The target is an HxlR family transcriptional regulator from Sphingomonadaceae.

Target sequence: MSNDDLATTVALARYRWIVPLLAILADRNGARFAEMARGLAISADSLSSSLQYVMAMGWVRKNPGHGHPLRPEYLLTDEGRAVAMRALAVHQVQERLDCDSRALKRWSLPIVHVLGSGVHRFNAINRTLDAATPRAISLSMKAAQEQDLVKRSLLDGFPPVTDYSLSRRGEELASALVR

Starting minibinder sequence: SEPKLSDEQLEVLADRKVEAMGKIPVDNEAEAEVYVKAQVSQLREHGMPPAKAAEVAERARRALREERERRAQ

Here is the predicted structure of the unmutated complex.
Amino acid sequence: MSNDDLATTVALARYRWIVPLLAILADRNGARFAEMARGLAISADSLSSSLQYVMAMGWVRKNPGHGHPLRPEYLLTDEGRAVAMRALAVHQVQERLDCDSRALKRWSLPIVHVLGSGVHRFNAINRTLDAATPRAISLSMKAAQEQDLVKRSLLDGFPPVTDYSLSRRGEELASALVR
Amino acid sequence: SEPKLSDEQLEVLADRKVEAMGKIPVDNEAEAEVYVKAQVSQLREHGMPPAKAAEVAERARRALREERERRAQ
């Protein structure tokens, strides 16, 4: 259902490293902790927190009972594979667009998703993403605008109304999110 | 779609999901509902009846709410 697709985007965007982490796991059919830490260039603490989150979501599990140096320590679950394939698709688009994902905010990808579904007004976006405060939406919208994913227009009227839409780059990203 | 699970297997899976969700930090009830719906939908795909899925959803909401309240202390 469409709420399940948006829910997945919200969950993927919850923390900065979730999309690239899951992309690594999808691309490599599992991974060891050190491989992920090096591939993401993040601290062990940040990676550990991200792994706890994706395991709690049921997407990743530890590979049991092994100290073998070449065996993967973390594997995708069956449920996690579909999510990770979406994360890989999103990640590949971000790389192709040369989009600075470090400049995005928590709600930037969910905003792109919602715009891709045909919602255009700030208050309607916030009603759809009701887990976010209006301030969080505003900051995340600004970050998406600065990355040329979202455009803001002022529509004529009394009072004037602000309309949001996807740029061409934003449409490419939305296609990976919405499917 | 996922293979159908027995009633016993579904209960074990539901218990594990509720326990795991009780560890997820959420900011508010709207965020909690995002995760509850996603996890309960997976149980439905495995064959859990709607009435039972609704009971699991309520257990999950309670676990997430209790953890959020604990973290706010």

All structures and changes in binding described here are computational predictions, not measurements.

## Variant 1: Q42A

Problem: The starting binder is the first reference, the design to beat. It has no reliable placement on the target, so Q42, in its second helix, has no assignable contacts. What does shortening this residue to alanine do?

Solution: Predicted affinity is about the same, and the reference stays. The variant's placement is also uncertain, so contacts cannot explain the result.

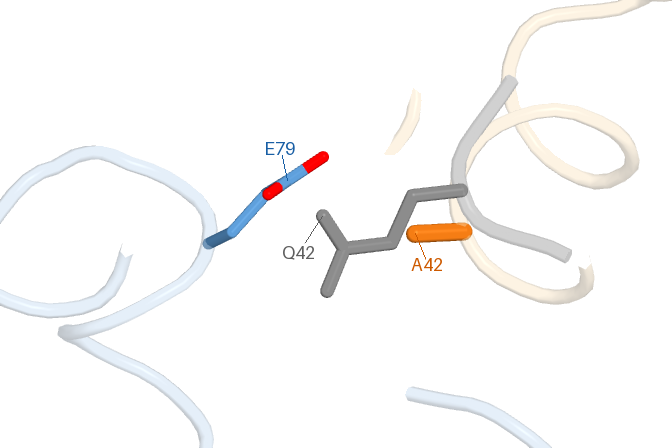
Q42A near target E79, with the old side chain in gray, the new one in orange and target residues in blue. Each close-up shows one of several predicted models, with close polar atoms joined by dashes; the text counts only contacts that most of the models share.

## Variant 2: Q39L

Problem: Binder Q39, also in helix 2, has no established partner. Is hydrophobic leucine preferable to its polar amide?

Solution: The mutation is predicted to be damaging and is dropped. No dependable pose emerges. Leucine gives up glutamine's side-chain hydrogen bonding, which may matter here.

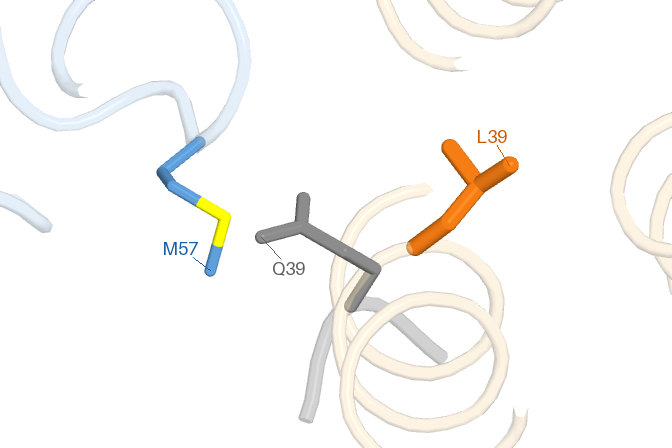
Q39L shown with target M57.

## Variant 3: E31Q

Problem: E31 lies early in the binder's second helix, its contacts undetermined. What happens when glutamine keeps its shape but removes its charge?

Solution: Predicted affinity decreases, so E31 stays. The pose remains unresolved, but the similarity of the two side chains suggests that the negative charge is useful.

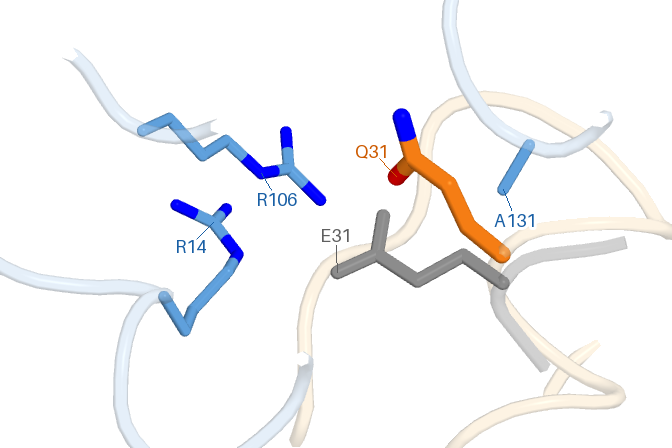
E31Q shown with target R14, R106 and A131.

## Variant 4: I24L

Problem: I24 sits in the loop between the binder's helices, with no defined contacts. Does its isomer, leucine, make a difference?

Solution: The swap is predicted to be tolerated, with no gain to carry forward and still no settled pose. Keeping the same size and hydrophobicity probably makes this a mild change.

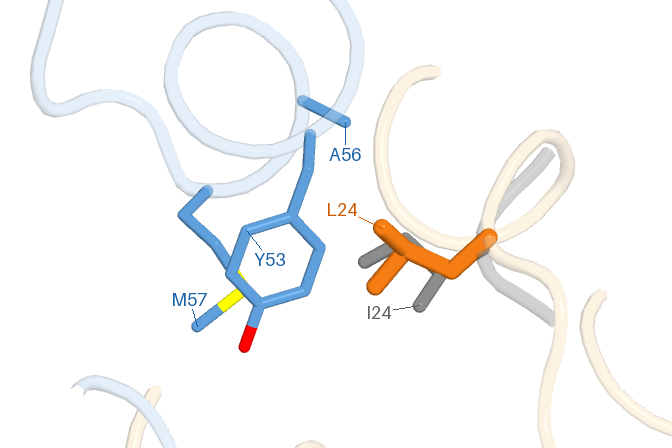
I24L shown with target Y53, A56 and M57.

## Variant 5: I24Y

Problem: At the same binder position, still without known partners, I24Y introduces an aromatic ring and a hydroxyl. How does it compare with isoleucine?

Solution: Tyrosine lowers predicted affinity and is set aside. The ring may be too bulky or rigid for this loop, though the placement is too uncertain to identify a clash.

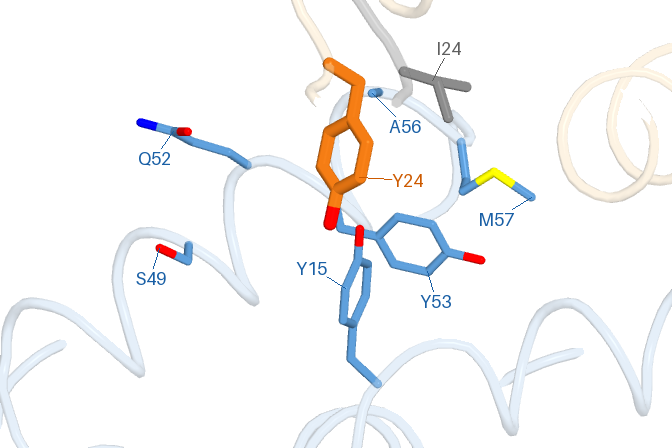
I24Y shown with target residues including Y15, Y53, A56 and M57.

## Variant 6: I24W

Problem: Tryptophan offers a much broader hydrophobic surface than binder I24, whose contacts remain unknown. What does I24W do?

Solution: Predicted affinity decreases, and isoleucine is retained. There is again no trustworthy pose. Taken with tyrosine and leucine, the result suggests that this position prefers an aliphatic side chain to a large ring.

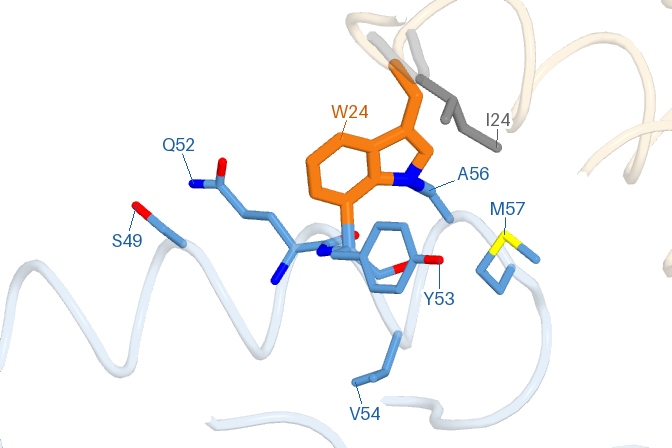
I24W shown with target residues including Q52, Y53, A56 and M57.

## Variant 7: K17T

Problem: K17, in the binder's first helix, has no assignable partner in the reference. What follows from replacing it with short, neutral threonine?

Solution: K17T is predicted to be damaging and is not kept. The binding mode stays unclear. Lost charge, shorter reach or threonine's weaker preference for helices could each contribute.

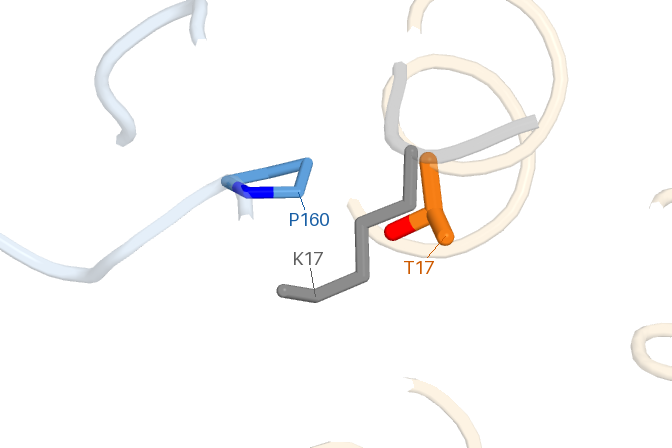
K17T shown with target P160, with the old binder laid onto the new pose.

## Variant 8: E2L

Problem: E2 is in the binder's N-terminal loop, with no established contacts. How does exchanging this acid for leucine affect the design?

Solution: Predicted affinity increases greatly, and E2L becomes part of the reference. The binder now takes a well-defined position, with L2 resting against target D78 and E79. Glutamate would probably be repelled by these two acids, whereas leucine carries no charge and can lie against their nonpolar carbons.

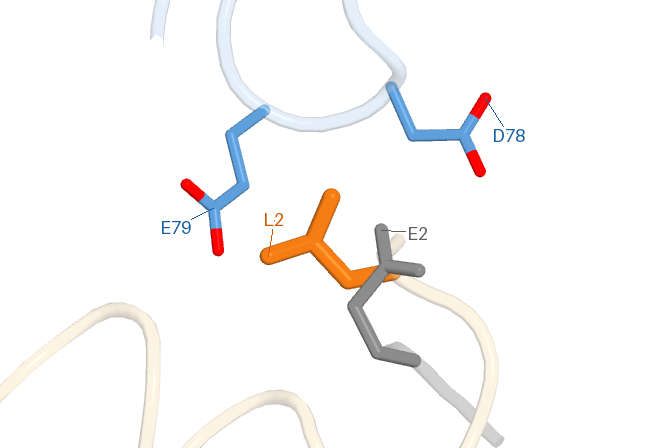
E2L shown with target D78 and E79.

## Variant 9: K17L

Problem: In the new reference, K17 of binder helix 1 forms a salt bridge with target E79. What does leucine do in its place?

Solution: Predicted affinity decreases sharply, so lysine stays. The variant can no longer be placed reliably on the target. Since leucine suits helices yet, like threonine, fares worse than lysine, the likelier common cause is loss of the long, positive side chain.

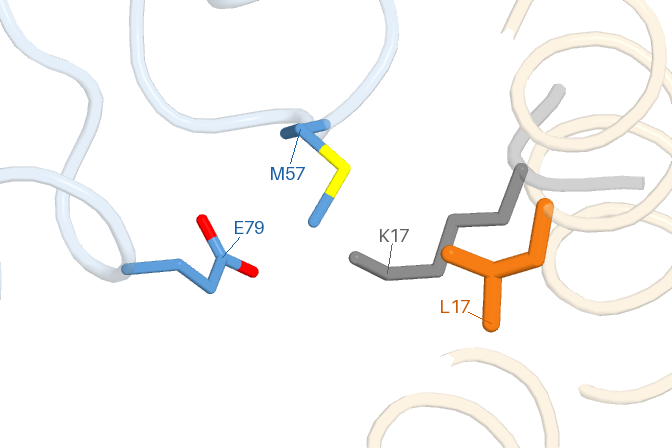
K17L shown with target M57 and E79.

## Variant 10: A20G

Problem: A20, in binder helix 1, sits against target A56. What is the effect of removing its methyl group with A20G?

Solution: The mutation is predicted to be highly advantageous and joins E2L in the reference. G20 only grazes A56, but binder L13 now meets target E79, binder I24 meets target M57, and binder S41 meets target D4. Binder P3 loses its contact with target D78, and the salt bridge from binder K17 to E79 disappears, so that bridge is not essential in every design.

Glycine usually destabilizes a helix. Here, removing the methyl may let the binder settle into a fit that outweighs that cost.

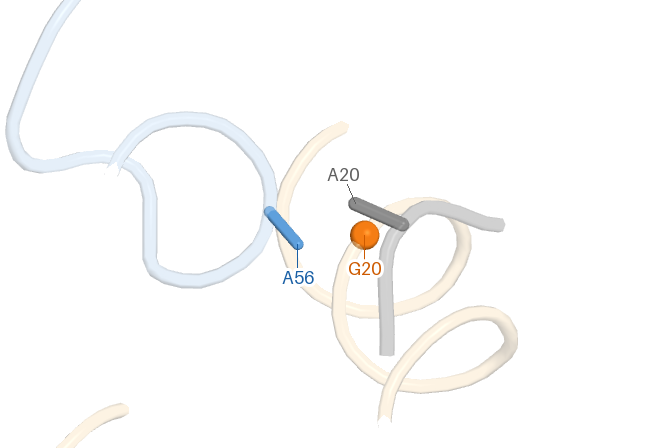
A20G shown with target A56.

## Variant 11: A38I

Problem: A38, in binder helix 2, makes only glancing contact with target A7. How does the larger, branched isoleucine fare?

Solution: Predicted affinity increases, and A38I is carried forward. I38 packs against both A7 and M57 of the target, probably filling nonpolar space that alanine leaves open. The gain comes even though binder Q39 stops packing against target M57 and binder S41 against target D4.

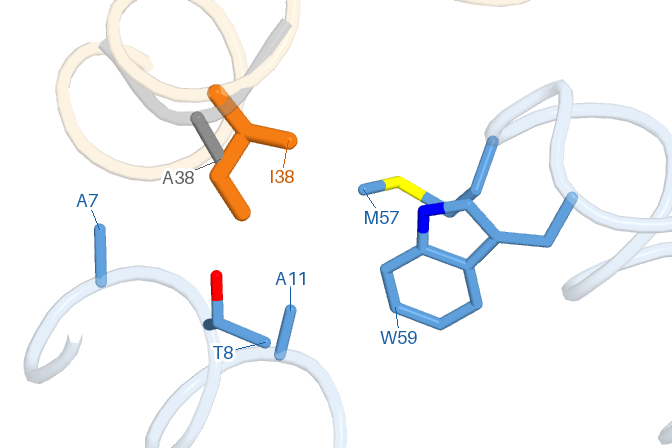
A38I shown with target A7, T8, A11, M57 and W59.

## Variant 12: L2R

Problem: L2, in the binder's terminal loop, lies against the acidic target residues D78 and E79. What happens with positively charged arginine there?

Solution: L2R is predicted to be damaging, and leucine stays. R2 keeps the contact with E79 but not D78, and binder H46 no longer packs against E79. Arginine forms no salt bridge, so it apparently gives up leucine's fit without a compensating charge pair.

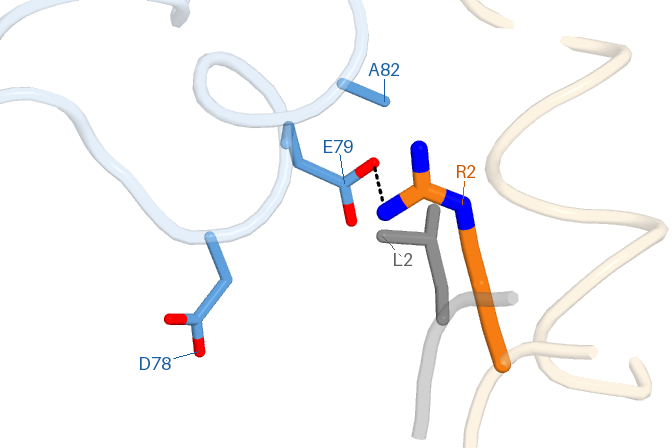
L2R shown with target D78, E79 and A82.

## Variant 13: L2K

Problem: Lysine carries its positive charge on a smaller group than arginine does. How does it compare with binder L2, which touches target D78 and E79?

Solution: Predicted affinity decreases, leaving the reference as it is. K2 merely brushes E79. That target residue also loses its packing with binder L13 and H46 and its hydrogen bond to H46. Leucine may therefore help hold neighboring parts of the interface in place.

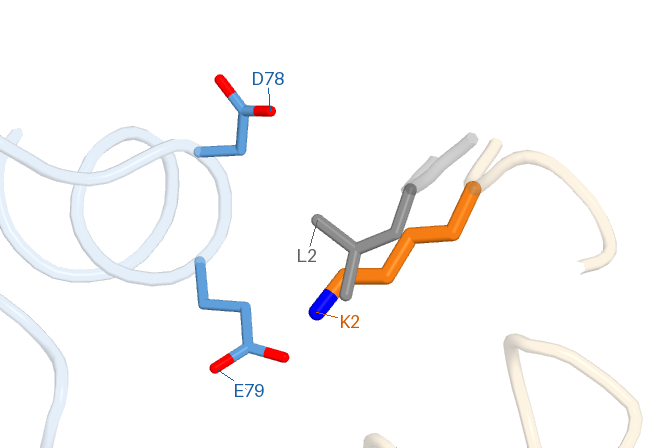
L2K shown with target D78 and E79.

## Variant 14: I24M

Problem: The binder's loop residue I24 now rests on target A56 and M57. Does longer, more flexible methionine change the picture?

Solution: Predicted affinity is essentially unchanged, and I24 remains. M24 keeps both contacts and also reaches target Y53. The added contact may be offset by the cost of ordering a flexible chain. Like leucine earlier, methionine fits the idea that this position accepts nonaromatic hydrophobic residues.

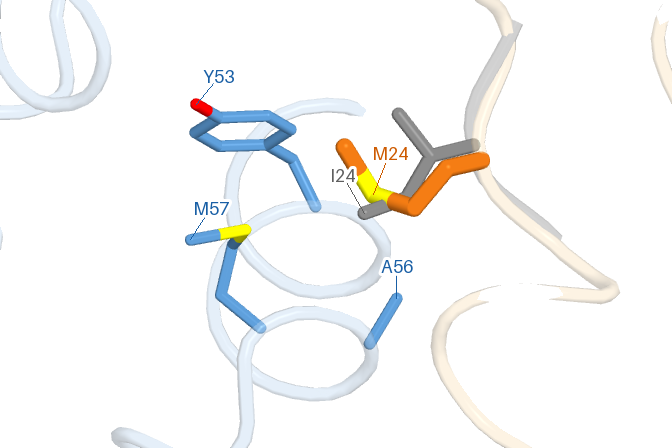
I24M shown with target Y53, A56 and M57.

## Variant 15: L2H

Problem: Histidine is a compact, polar ring that can donate hydrogen bonds. What does it do in place of binder L2, against target D78 and E79?

Solution: The mutation lowers predicted affinity and is discarded. H2 finds no lasting contact, and binder L13 and H46 both lose their packing against E79. With glutamate, arginine, lysine and histidine all behind leucine, nonpolar fit seems to matter more here than complementary charge.

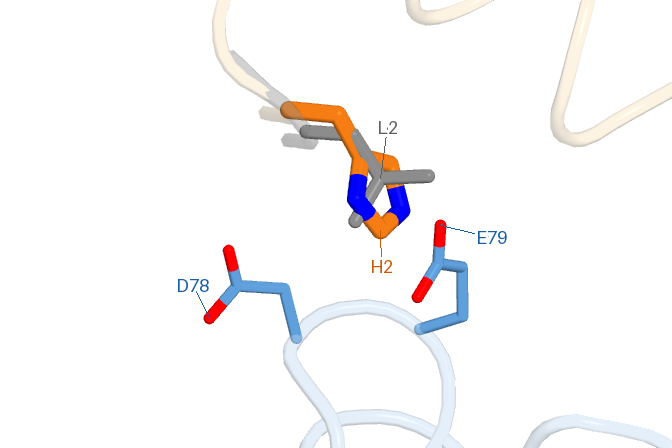
L2H shown with target D78 and E79.

## Variant 16: Q42D

Problem: In the present reference, Q42 of binder helix 2 leans on target E79. What comes of putting a negatively charged aspartate there?

Solution: Q42D is predicted to be tolerated, but does not displace the reference. D42 still touches E79. The contacts do not explain why neighboring acids incur no clear penalty; perhaps their charged ends stay apart or exposed to water.

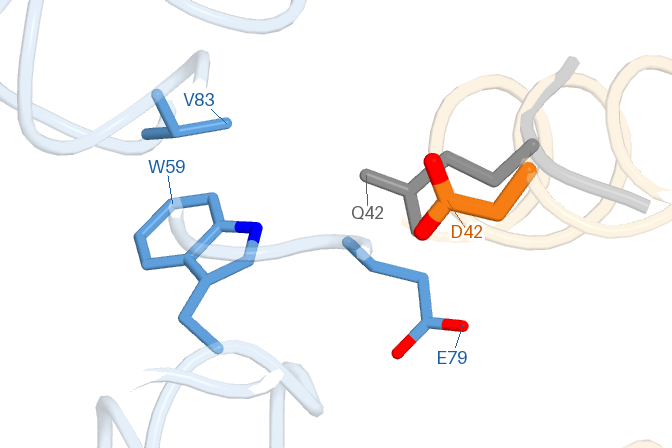
Q42D shown with target W59, E79 and V83.

## Variant 17: S41A

Problem: S41, in binder helix 2, just reaches target M1. Alanine lacks its hydroxyl and is better suited to a helix. Does the exchange matter?

Solution: Predicted affinity stays about level, and serine is retained. A41 makes only a faint contact, now with target D4. Both side chains seem too peripheral to contribute much.

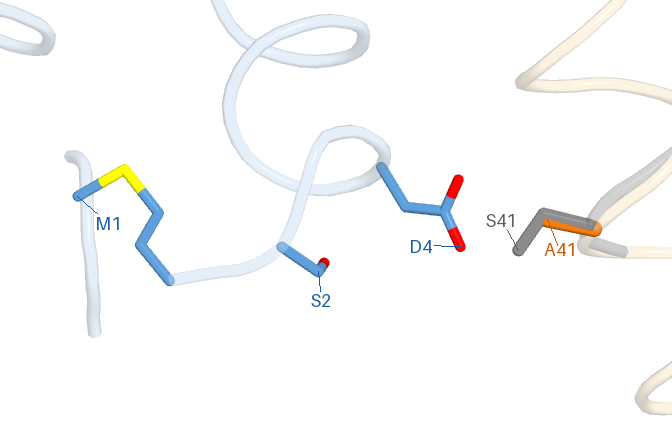
S41A shown with target M1, S2 and D4.

## Variant 18: Q42K

Problem: Q42K places a positive charge where the binder's glutamine touches target E79. How does the design respond?

Solution: There is no appreciable change in predicted affinity, so Q42 stays. K42 lies against E79 without forming a salt bridge. Elsewhere, binder K17 regains its bridge to E79 and binder Y35 gains a hydrogen bond to target Y53, while binder L13 loses contact with E79. These shifts may balance out, and the similar result for aspartate suggests that charge at position 42 matters little.

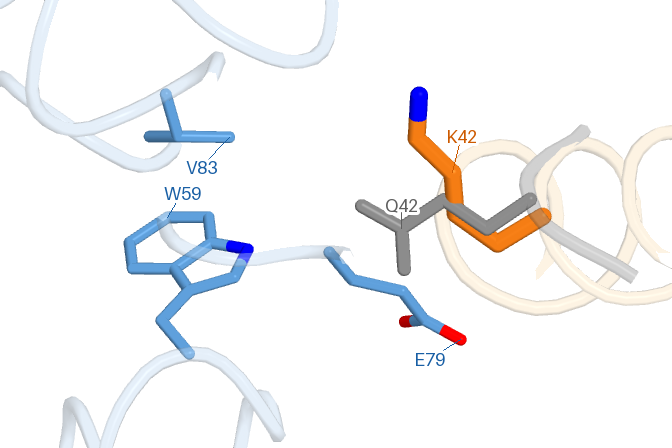
Q42K shown with target W59, E79 and V83.

## What the target favors

The best design combines E2L, A20G and A38I, and its predicted affinity is far above that of the starting binder.

Final sequence: SLPKLSDEQLEVLADRKVEGMGKIPVDNEAEAEVYVKIQVSQLREHGMPPAKAAEVAERARRALREERERRAQ

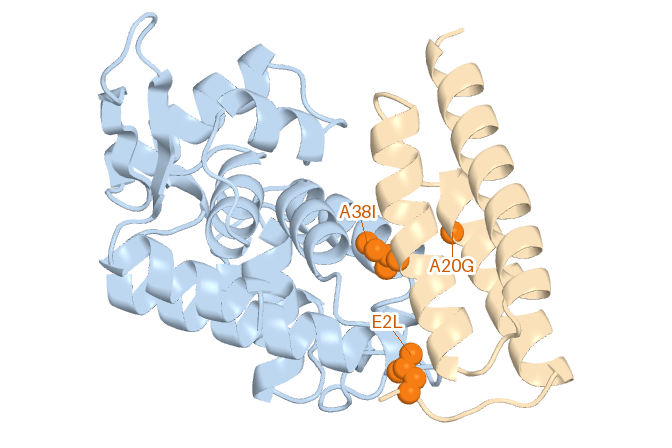
The whole final complex, with the target in pale blue, the binder in pale orange and the side chains that differ from the start as orange spheres.

The predictions favor a hydrophobic center around target M57, contacted by binder M21, I24, Y35 and I38, with binder V34 covering target A7 and V10. Size needs matching to each site: isoleucine is preferred over alanine at binder position 38, but glycine over alanine at position 20. Position 24 accepts isoleucine, leucine or methionine. Aromatic rings are disfavored there, although they, like leucine, are tested only in the starting binder.

At target D78 and E79, the predictions favor leucine at binder position 2 over every charged or polar residue tried. Binder L13 and H46 also lie against E79, with H46 adding a hydrogen bond. Lysine is preferred to threonine or leucine at binder position 17, even though its salt bridge is absent from the final model.

Polar contacts complete the modelled interface. Binder E31 forms salt bridges with target R14 and R106, and binder Q39 hydrogen-bonds to the backbone of target M57, which may be why neutralizing the first or making the second nonpolar is disfavored. Binder D27 pairs with R106 and binder N28 bonds to the backbone of target A131, though no variant tests either. Binder positions 41 and 42 are permissive. Overall, the predictions favor well-sized nonpolar side chains at binder positions 2, 24 and 38, minimal bulk at 20, an acid at 31 and a hydrogen-bonding side chain at 39.